Researcher: The target is a homing endonuclease, or possibly one domain of it, from an unclassified Certrevirus. Its sequence is: MGSRERDFYLYFVGCVDCDGWISRIDRKTTSSYVVGLTQHNQMHEGMTSIAEDLSSFGYRFSYTDRKAWDKKSDTVMENIVVKENESALRLLKNIEPFLRFKKVKAQEGIKYLSWKQNTLQRGPVKGPEGRKPWSAEEEGLLILLHSEGHSNSSMALKIGRSSVSIGKKLHKLGMRRKDV

Our 71-residue minibinder starts as: SEEELEKLRKEFIELQRELIKELKKKGYKERAKAISRFLAFFEKNPDFFSEDEIKRFIKAAKNQLKSVKSQ

Structure prediction before any mutation:
Amino acid sequence: MGSRERDFYLYFVGCVDCDGWISRIDRKTTSSYVVGLTQHNQMHEGMTSIAEDLSSFGYRFSYTDRKAWDKKSDTVMENIVVKENESALRLLKNIEPFLRFKKVKAQEGIKYLSWKQNTLQRGPVKGPEGRKPWSAEEEGLLILLHSEGHSNSSMALKIGRSSVSIGKKLHKLGMRRKDV
Amino acid sequence: SEEELEKLRKEFIELQRELIKELKKKGYKERAKAISRFLAFFEKNPDFFSEDEIKRFIKAAKNQLKSVKSQ
């Protein structure tokens, strides 16, 4: 990591602690963590500078505006939002050591997104990786998804194991798809 | 709320312990072992799962208990 990038995180962490948020967003089938920063559009130059830095470091994010809730005013708020899982995880890892107010939420996000990345992004397993033992969290997710009626291919995608591996594990556990 | 979340965690733990007991009783040793490992993970990592995810786990545990007991 270059010195310019490190200097950015030391600056950005202060912005997040004071005017940002780290939030869990729950969806029907999965959750995510979001790192965001909101400022009045009078601060546009500074927000643009932050967005340019994030872009230069390879982050995926959105930079949008919206009217304040009190829609009668001309106040426009600008939002930088890092929502994509890989970007959010990387960003949280780099700022978490320096957060003072939002450290616990960042730690929660790192733990969840790390689990999600290790569990859901592996894709079909080849060679030595295909012999990796099932973790406790993988087995728990398998049993949950099976109970919810997911197909073997759907479970494979969500867990990051091959459909064959899913079928073999279910057989070992005595859990079959045919009758559900 | 944190109180509601802790209530849900306790409910899931109780259901999973009962499920483990019933699975062992019915001879499902490997399944009971897998569920026991997950329960240990869940207890060590209470903040890992969201309220909605815990509700899903509870529903799944209840369905599994019903299925195993009917055997």

Where does it sit?

Modeller: Mainly against target helices, around A136 to E148 and K169 to L173. All structures and outcomes here are computed predictions, with no experimental measurement behind them.

Researcher: The first step is E30→Q/A34→K, in binder helix 2, where E30 rests against target K172 and A34 against target E139.

Modeller: It ranks far lower, with no reliable placement on the target. Lysine may be too long for alanine's space, and glutamine gives up a negative charge beside K172.

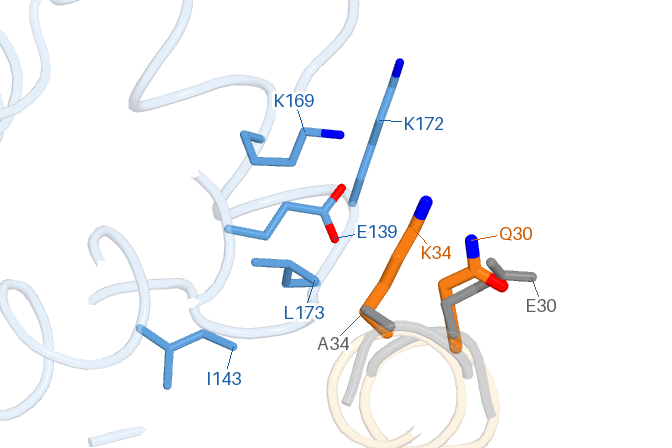
E30→Q/A34→K near target E139 and K172, with old side chains gray, new ones orange and target residues blue. Only one of the repeated predictions is pictured each time, with dashes for its possible hydrogen bonds; a bond that most other predictions lack is treated as absent in the text.

Researcher: What about E53→Q/R56→I in helix 3? E53 pairs with target R24 and hydrogen-bonds to Y112. R56 lies against target L144, forms a salt bridge with E148 and hydrogen-bonds to the T29 backbone.

Modeller: Binding is predicted to be much weaker, and the model cannot settle on an arrangement. Two charge pairs go at once, and either loss could be responsible.

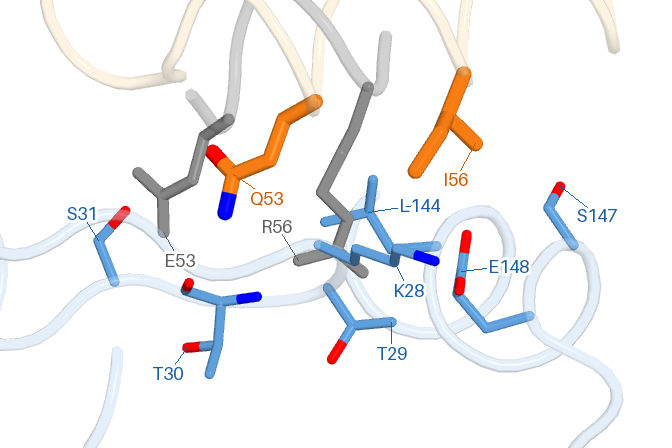
E53→Q/R56→I with target T29, L144 and E148.

Researcher: Next is R37→V/N45→Y. R37, in helix 2, meets target A136, pairs with E139 and hydrogen-bonds to the W134 backbone. Loop residue N45 only grazes target K111.

Modeller: The pair is predicted to be strongly deleterious, leaving the docking uncertain. Valine lacks arginine's reach and charge, though the tyrosine may also contribute.

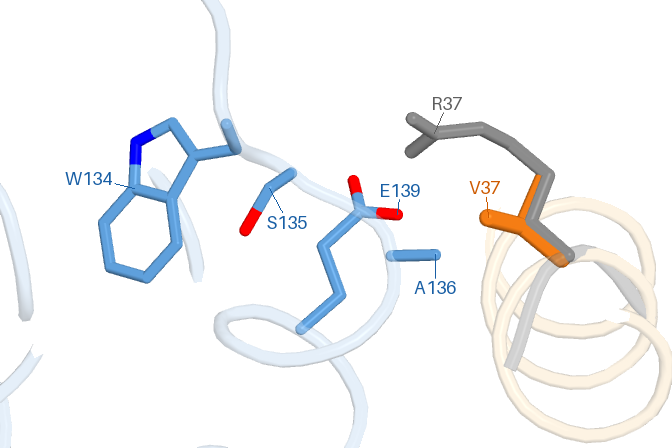
R37→V overlaid on the earlier pose, with target W134, A136 and E139.

Researcher: And F38→M/A60→L? F38, in helix 2, covers target G140, while A60, in helix 3, brushes target L144 and S147.

Modeller: That is far inferior by the score, with no dependable complex. Glycine leaves room for a flat ring, which flexible methionine may fill poorly. Leucine could also crowd the neighbouring surface.

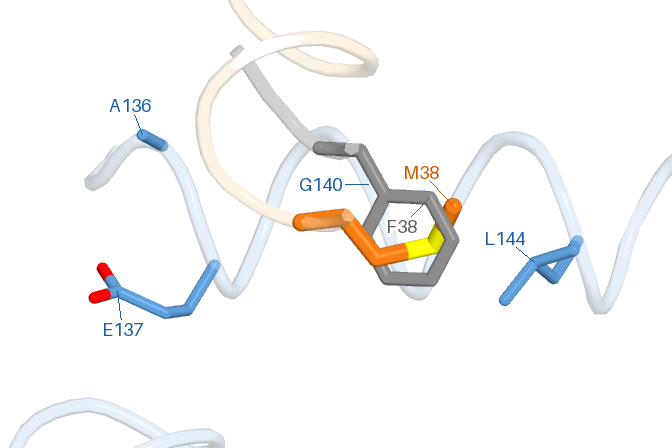
F38→M with target E137, G140 and L144.

Researcher: R56→K/A60→F revisits the arginine pairing with target E148 and the alanine near target L144.

Modeller: It ranks much lower, and its position is unresolved. Lysine keeps the charge, so either arginine's longer, forked end matters or position 60 cannot take a large side chain.

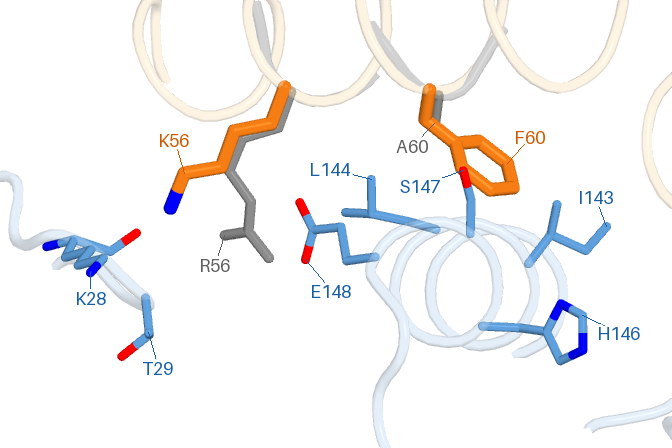
R56→K/A60→F overlaid on the earlier pose, with target L144, S147 and E148.

Researcher: How about F48→W/N63→K? Loop residue F48 lies against target K111, Y112 and W115, and its backbone hydrogen-bonds to target R24. N63, in helix 3, skims target S147.

Modeller: This is predicted to bind more tightly and becomes the best design so far. The binder shifts, with W48 against target S114, W115 and E137, hydrogen-bonding to E137. K63 bonds to the target's S147 backbone. Tryptophan adds a ring NH donor and lysine adds reach, so both may help.

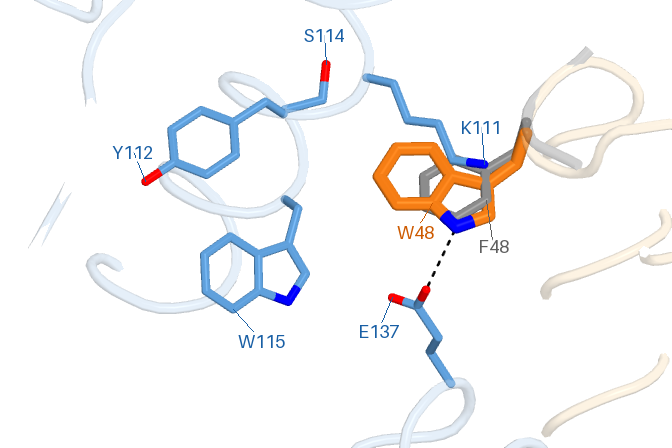
F48→W with target S114, W115 and E137.

Researcher: Building on that comes I35→W/K63→H. I35, in helix 2, sits against target I143, and K63 has its bond to target S147.

Modeller: The predicted effect is severely deleterious, with no trustworthy binding mode. Tryptophan may overfill a snug hydrophobic contact, and histidine may fall short of S147.

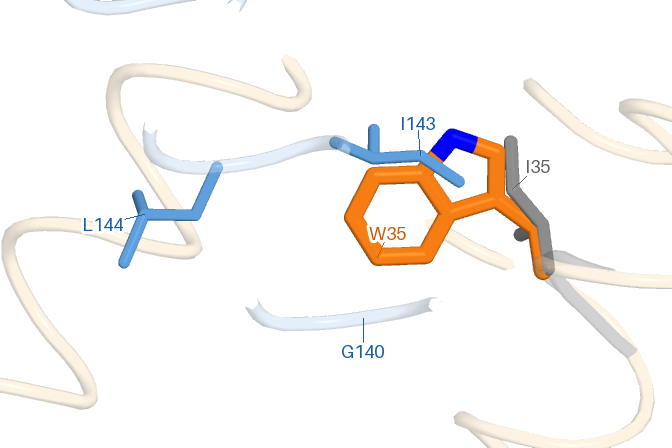
I35→W overlaid on the earlier pose, with target G140, I143 and L144.

Researcher: Then R37→F/Q71→S. R37 still engages target W134, A136 and E139, while the terminal Q71 has no lasting contact.

Modeller: It is far inferior by the score and cannot be placed with confidence. Position 37 is the likelier cause, since phenylalanine cannot pair with target E139.

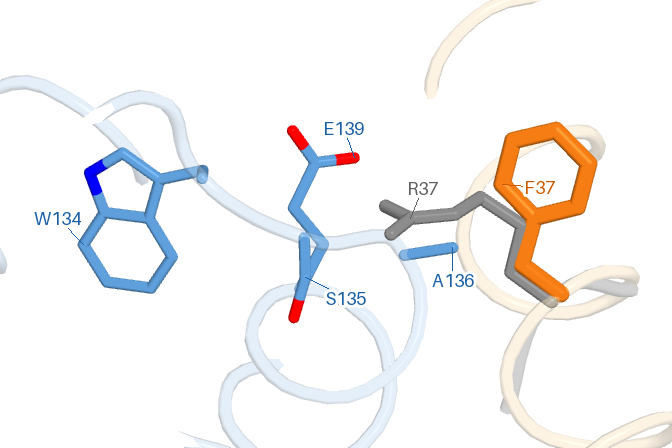
R37→F with target W134, A136 and E139.

Researcher: What of R31→G/W48→F? R31, in helix 2, leans on target L173 and M175, and W48 touches target S114, W115 and E137.

Modeller: Much weaker binding is predicted, without a clear pose. Glycine removes arginine's hydrocarbon stem and may loosen the helix, while phenylalanine cannot donate the hydrogen bond to target E137.

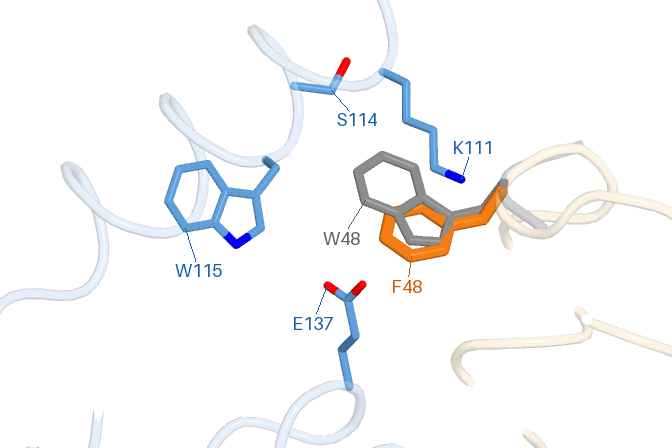
W48→F overlaid on the earlier pose, with target S114, W115 and E137.

Researcher: Consider A34→G/R56→F, changing the alanine against target E139 and the arginine against target L144 and E148.

Modeller: The variant ranks far lower, with its placement in doubt. A ring might cover L144 but offers E148 no charge, and glycine may again weaken helix 2.

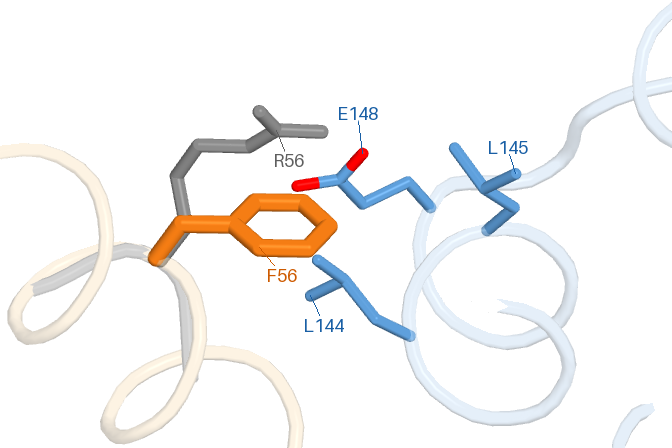
R56→F overlaid on the earlier pose, with target L144, L145 and E148.

Researcher: Now F12→M/S67→E. F12, in helix 1, makes no consistent target contact. S67, in helix 3, brushes target D179 and V180.

Modeller: The pair is predicted to be beneficial and gives a new best design so far. The pose moves, and binder F38 loses a contact with target E137. M12 stays off the interface, and E67 only grazes target K178. Charge attraction there might help, but the contacts do not really explain the gain.

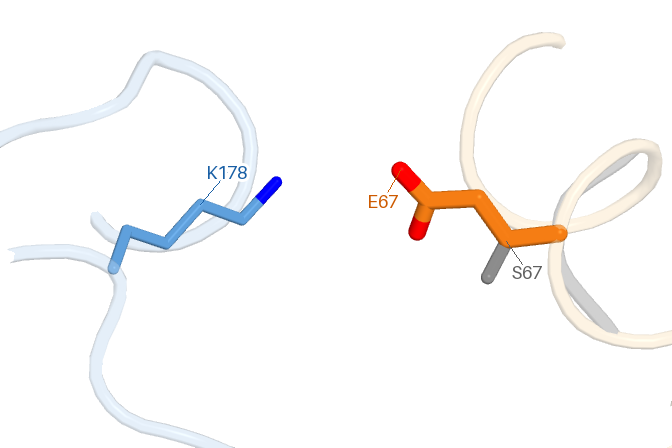
S67→E near target K178, with the old binder overlaid on the new pose.

Researcher: From there, R56→M/E67→Y replaces the partner of target L144 and E148, and the glutamate near target K178.

Modeller: It is predicted to bind far more weakly, and no convincing complex emerges. Methionine resembles arginine's stem without its charge, which suggests that covering L144 is insufficient, although E67's charge is lost too.

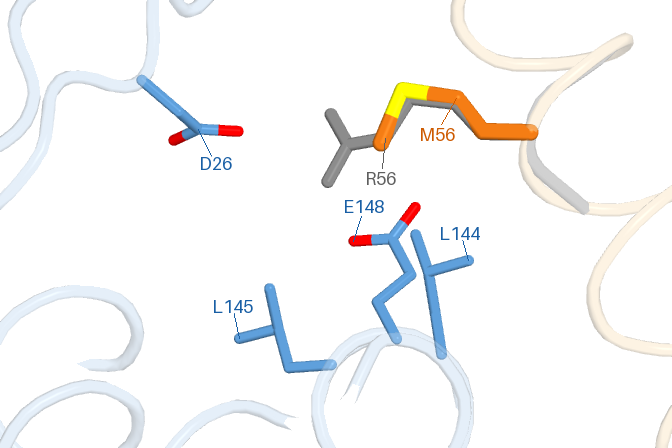
R56→M overlaid on the earlier pose, with target L144, L145 and E148.

Researcher: And F38→S/W48→Q? F38 covers target G140, and W48 now both touches and hydrogen-bonds to target E137.

Modeller: By the score it is greatly inferior, with no settled orientation. Glutamine can still donate a hydrogen bond, so losing two broad aromatic surfaces is a plausible cause.

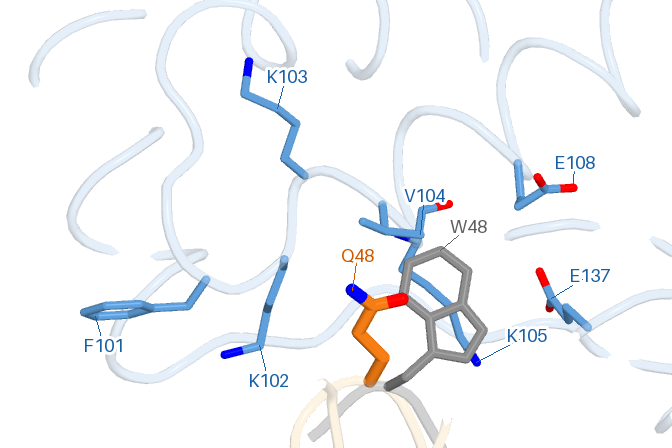
W48→Q overlaid on the earlier pose, with target K105, E108 and E137.

Researcher: Next, R37→Y/Q64→Y. R37 retains its contacts with target W134, A136 and E139. Q64, in helix 3, lightly touches target I143 and S147.

Modeller: The change is predicted to be highly deleterious, and the docking is unreliable. Tyrosine's hydroxyl is probably a poor substitute for a positive charge, and a ring at 64 may not fit.

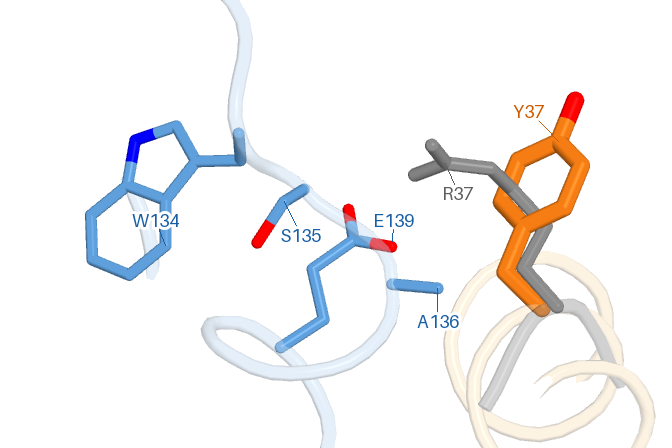
R37→Y overlaid on the earlier pose, with target W134, A136 and E139.

Researcher: What about R37→Q/F57→P? Alongside that same arginine, it changes F57, which lies against target L144 from helix 3.

Modeller: It ranks much lower, again with no credible placement. Glutamine is polar but uncharged, like tyrosine. Proline also removes a ring and probably distorts the helix, so the causes cannot be separated.

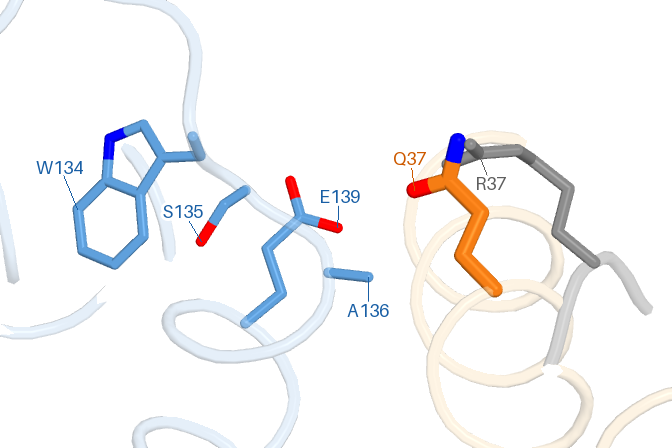
R37→Q with target W134, A136 and E139.

Researcher: Then F49→Y/K69→R. Loop residue F49 just reaches target E137, and K69, in helix 3, has no persistent contact.

Modeller: This is superior by the score and takes over as the best design so far. Y49 still only brushes target E137, and R69 makes no steady contact. As the binder shifts, W48 gains target E84, while R37 leaves target W134 and A136 and nears the like-charged K169. Any benefit seems indirect, and the contacts leave it unexplained.

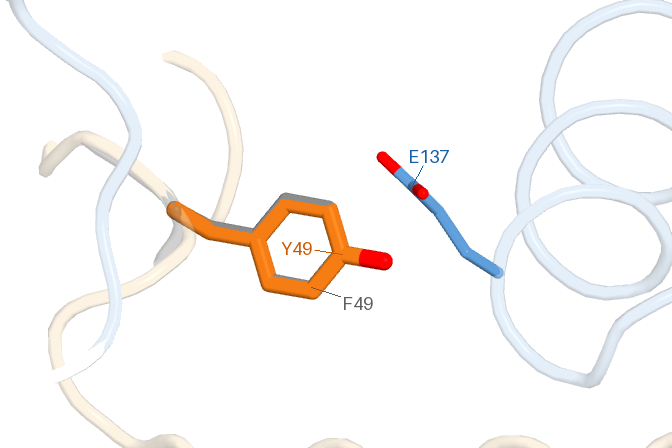
F49→Y near target E137, with the old binder overlaid on the new pose.

Researcher: And F41→R/K63→R? F41, in helix 2, rests on target A136 and E137, and K63 bonds to the target's S147 backbone.

Modeller: It is predicted to bind more weakly. R41 forms a salt bridge with target E137 but leaves A136. R63 keeps the S147 bond but approaches the positive target K178. The pose shifts, and binder A60 gains a backbone bond to S147, while W48 loses target E84 and its hydrogen bond to E137. The new salt bridge may compete with tryptophan for that glutamate.

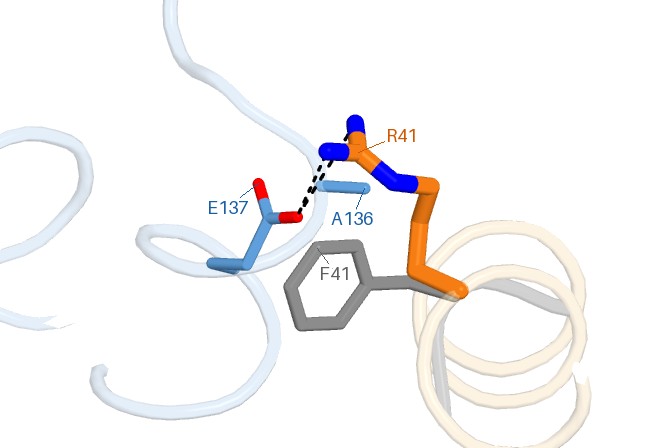
F41→R near target A136 and E137, with the old binder overlaid on the new pose.

Researcher: Which design comes out best overall?

Modeller: The one carrying F12→M/F48→W/F49→Y/N63→K/S67→E/K69→R. It ranks far higher than the start, with a confidently predicted interface. Its sequence is: SEEELEKLRKEMIELQRELIKELKKKGYKERAKAISRFLAFFEKNPDWYSEDEIKRFIKAAKKQLKEVRSQ

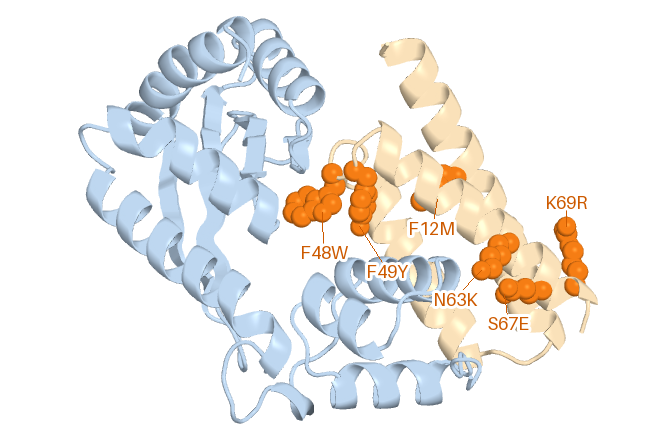
The final complex, with the target pale blue, the binder pale orange and side chains that differ from the start as orange spheres.

Researcher: So what does this target want from a binder?

Modeller: The predictions favor a hydrophobic centre bordered by charge pairs, though changes came in twos, so each position's role is inferred. Binder I35, F38 and F57 cover target I143, G140 and L144. F41 lies on target A136 and E137, small A34 fits against E139, and E30 and R31 meet target K172, L173 and M175.

Arginines at binder positions 37 and 56 pair with target E139 and E148, and every variant replacing either ranks far lower. Binder E53 ends up paired with target R60. At the edges, the predictions favor tryptophan at 48, for surface and a hydrogen bond to target E137, and lysine at 63, to reach the target's S147 backbone.

They weigh against removing those charges or aromatic rings, adding bulk at binder positions 34, 35, 60 or 64, and putting glycine or proline into the contact helices. Even an added salt bridge may not pay if it displaces existing contacts.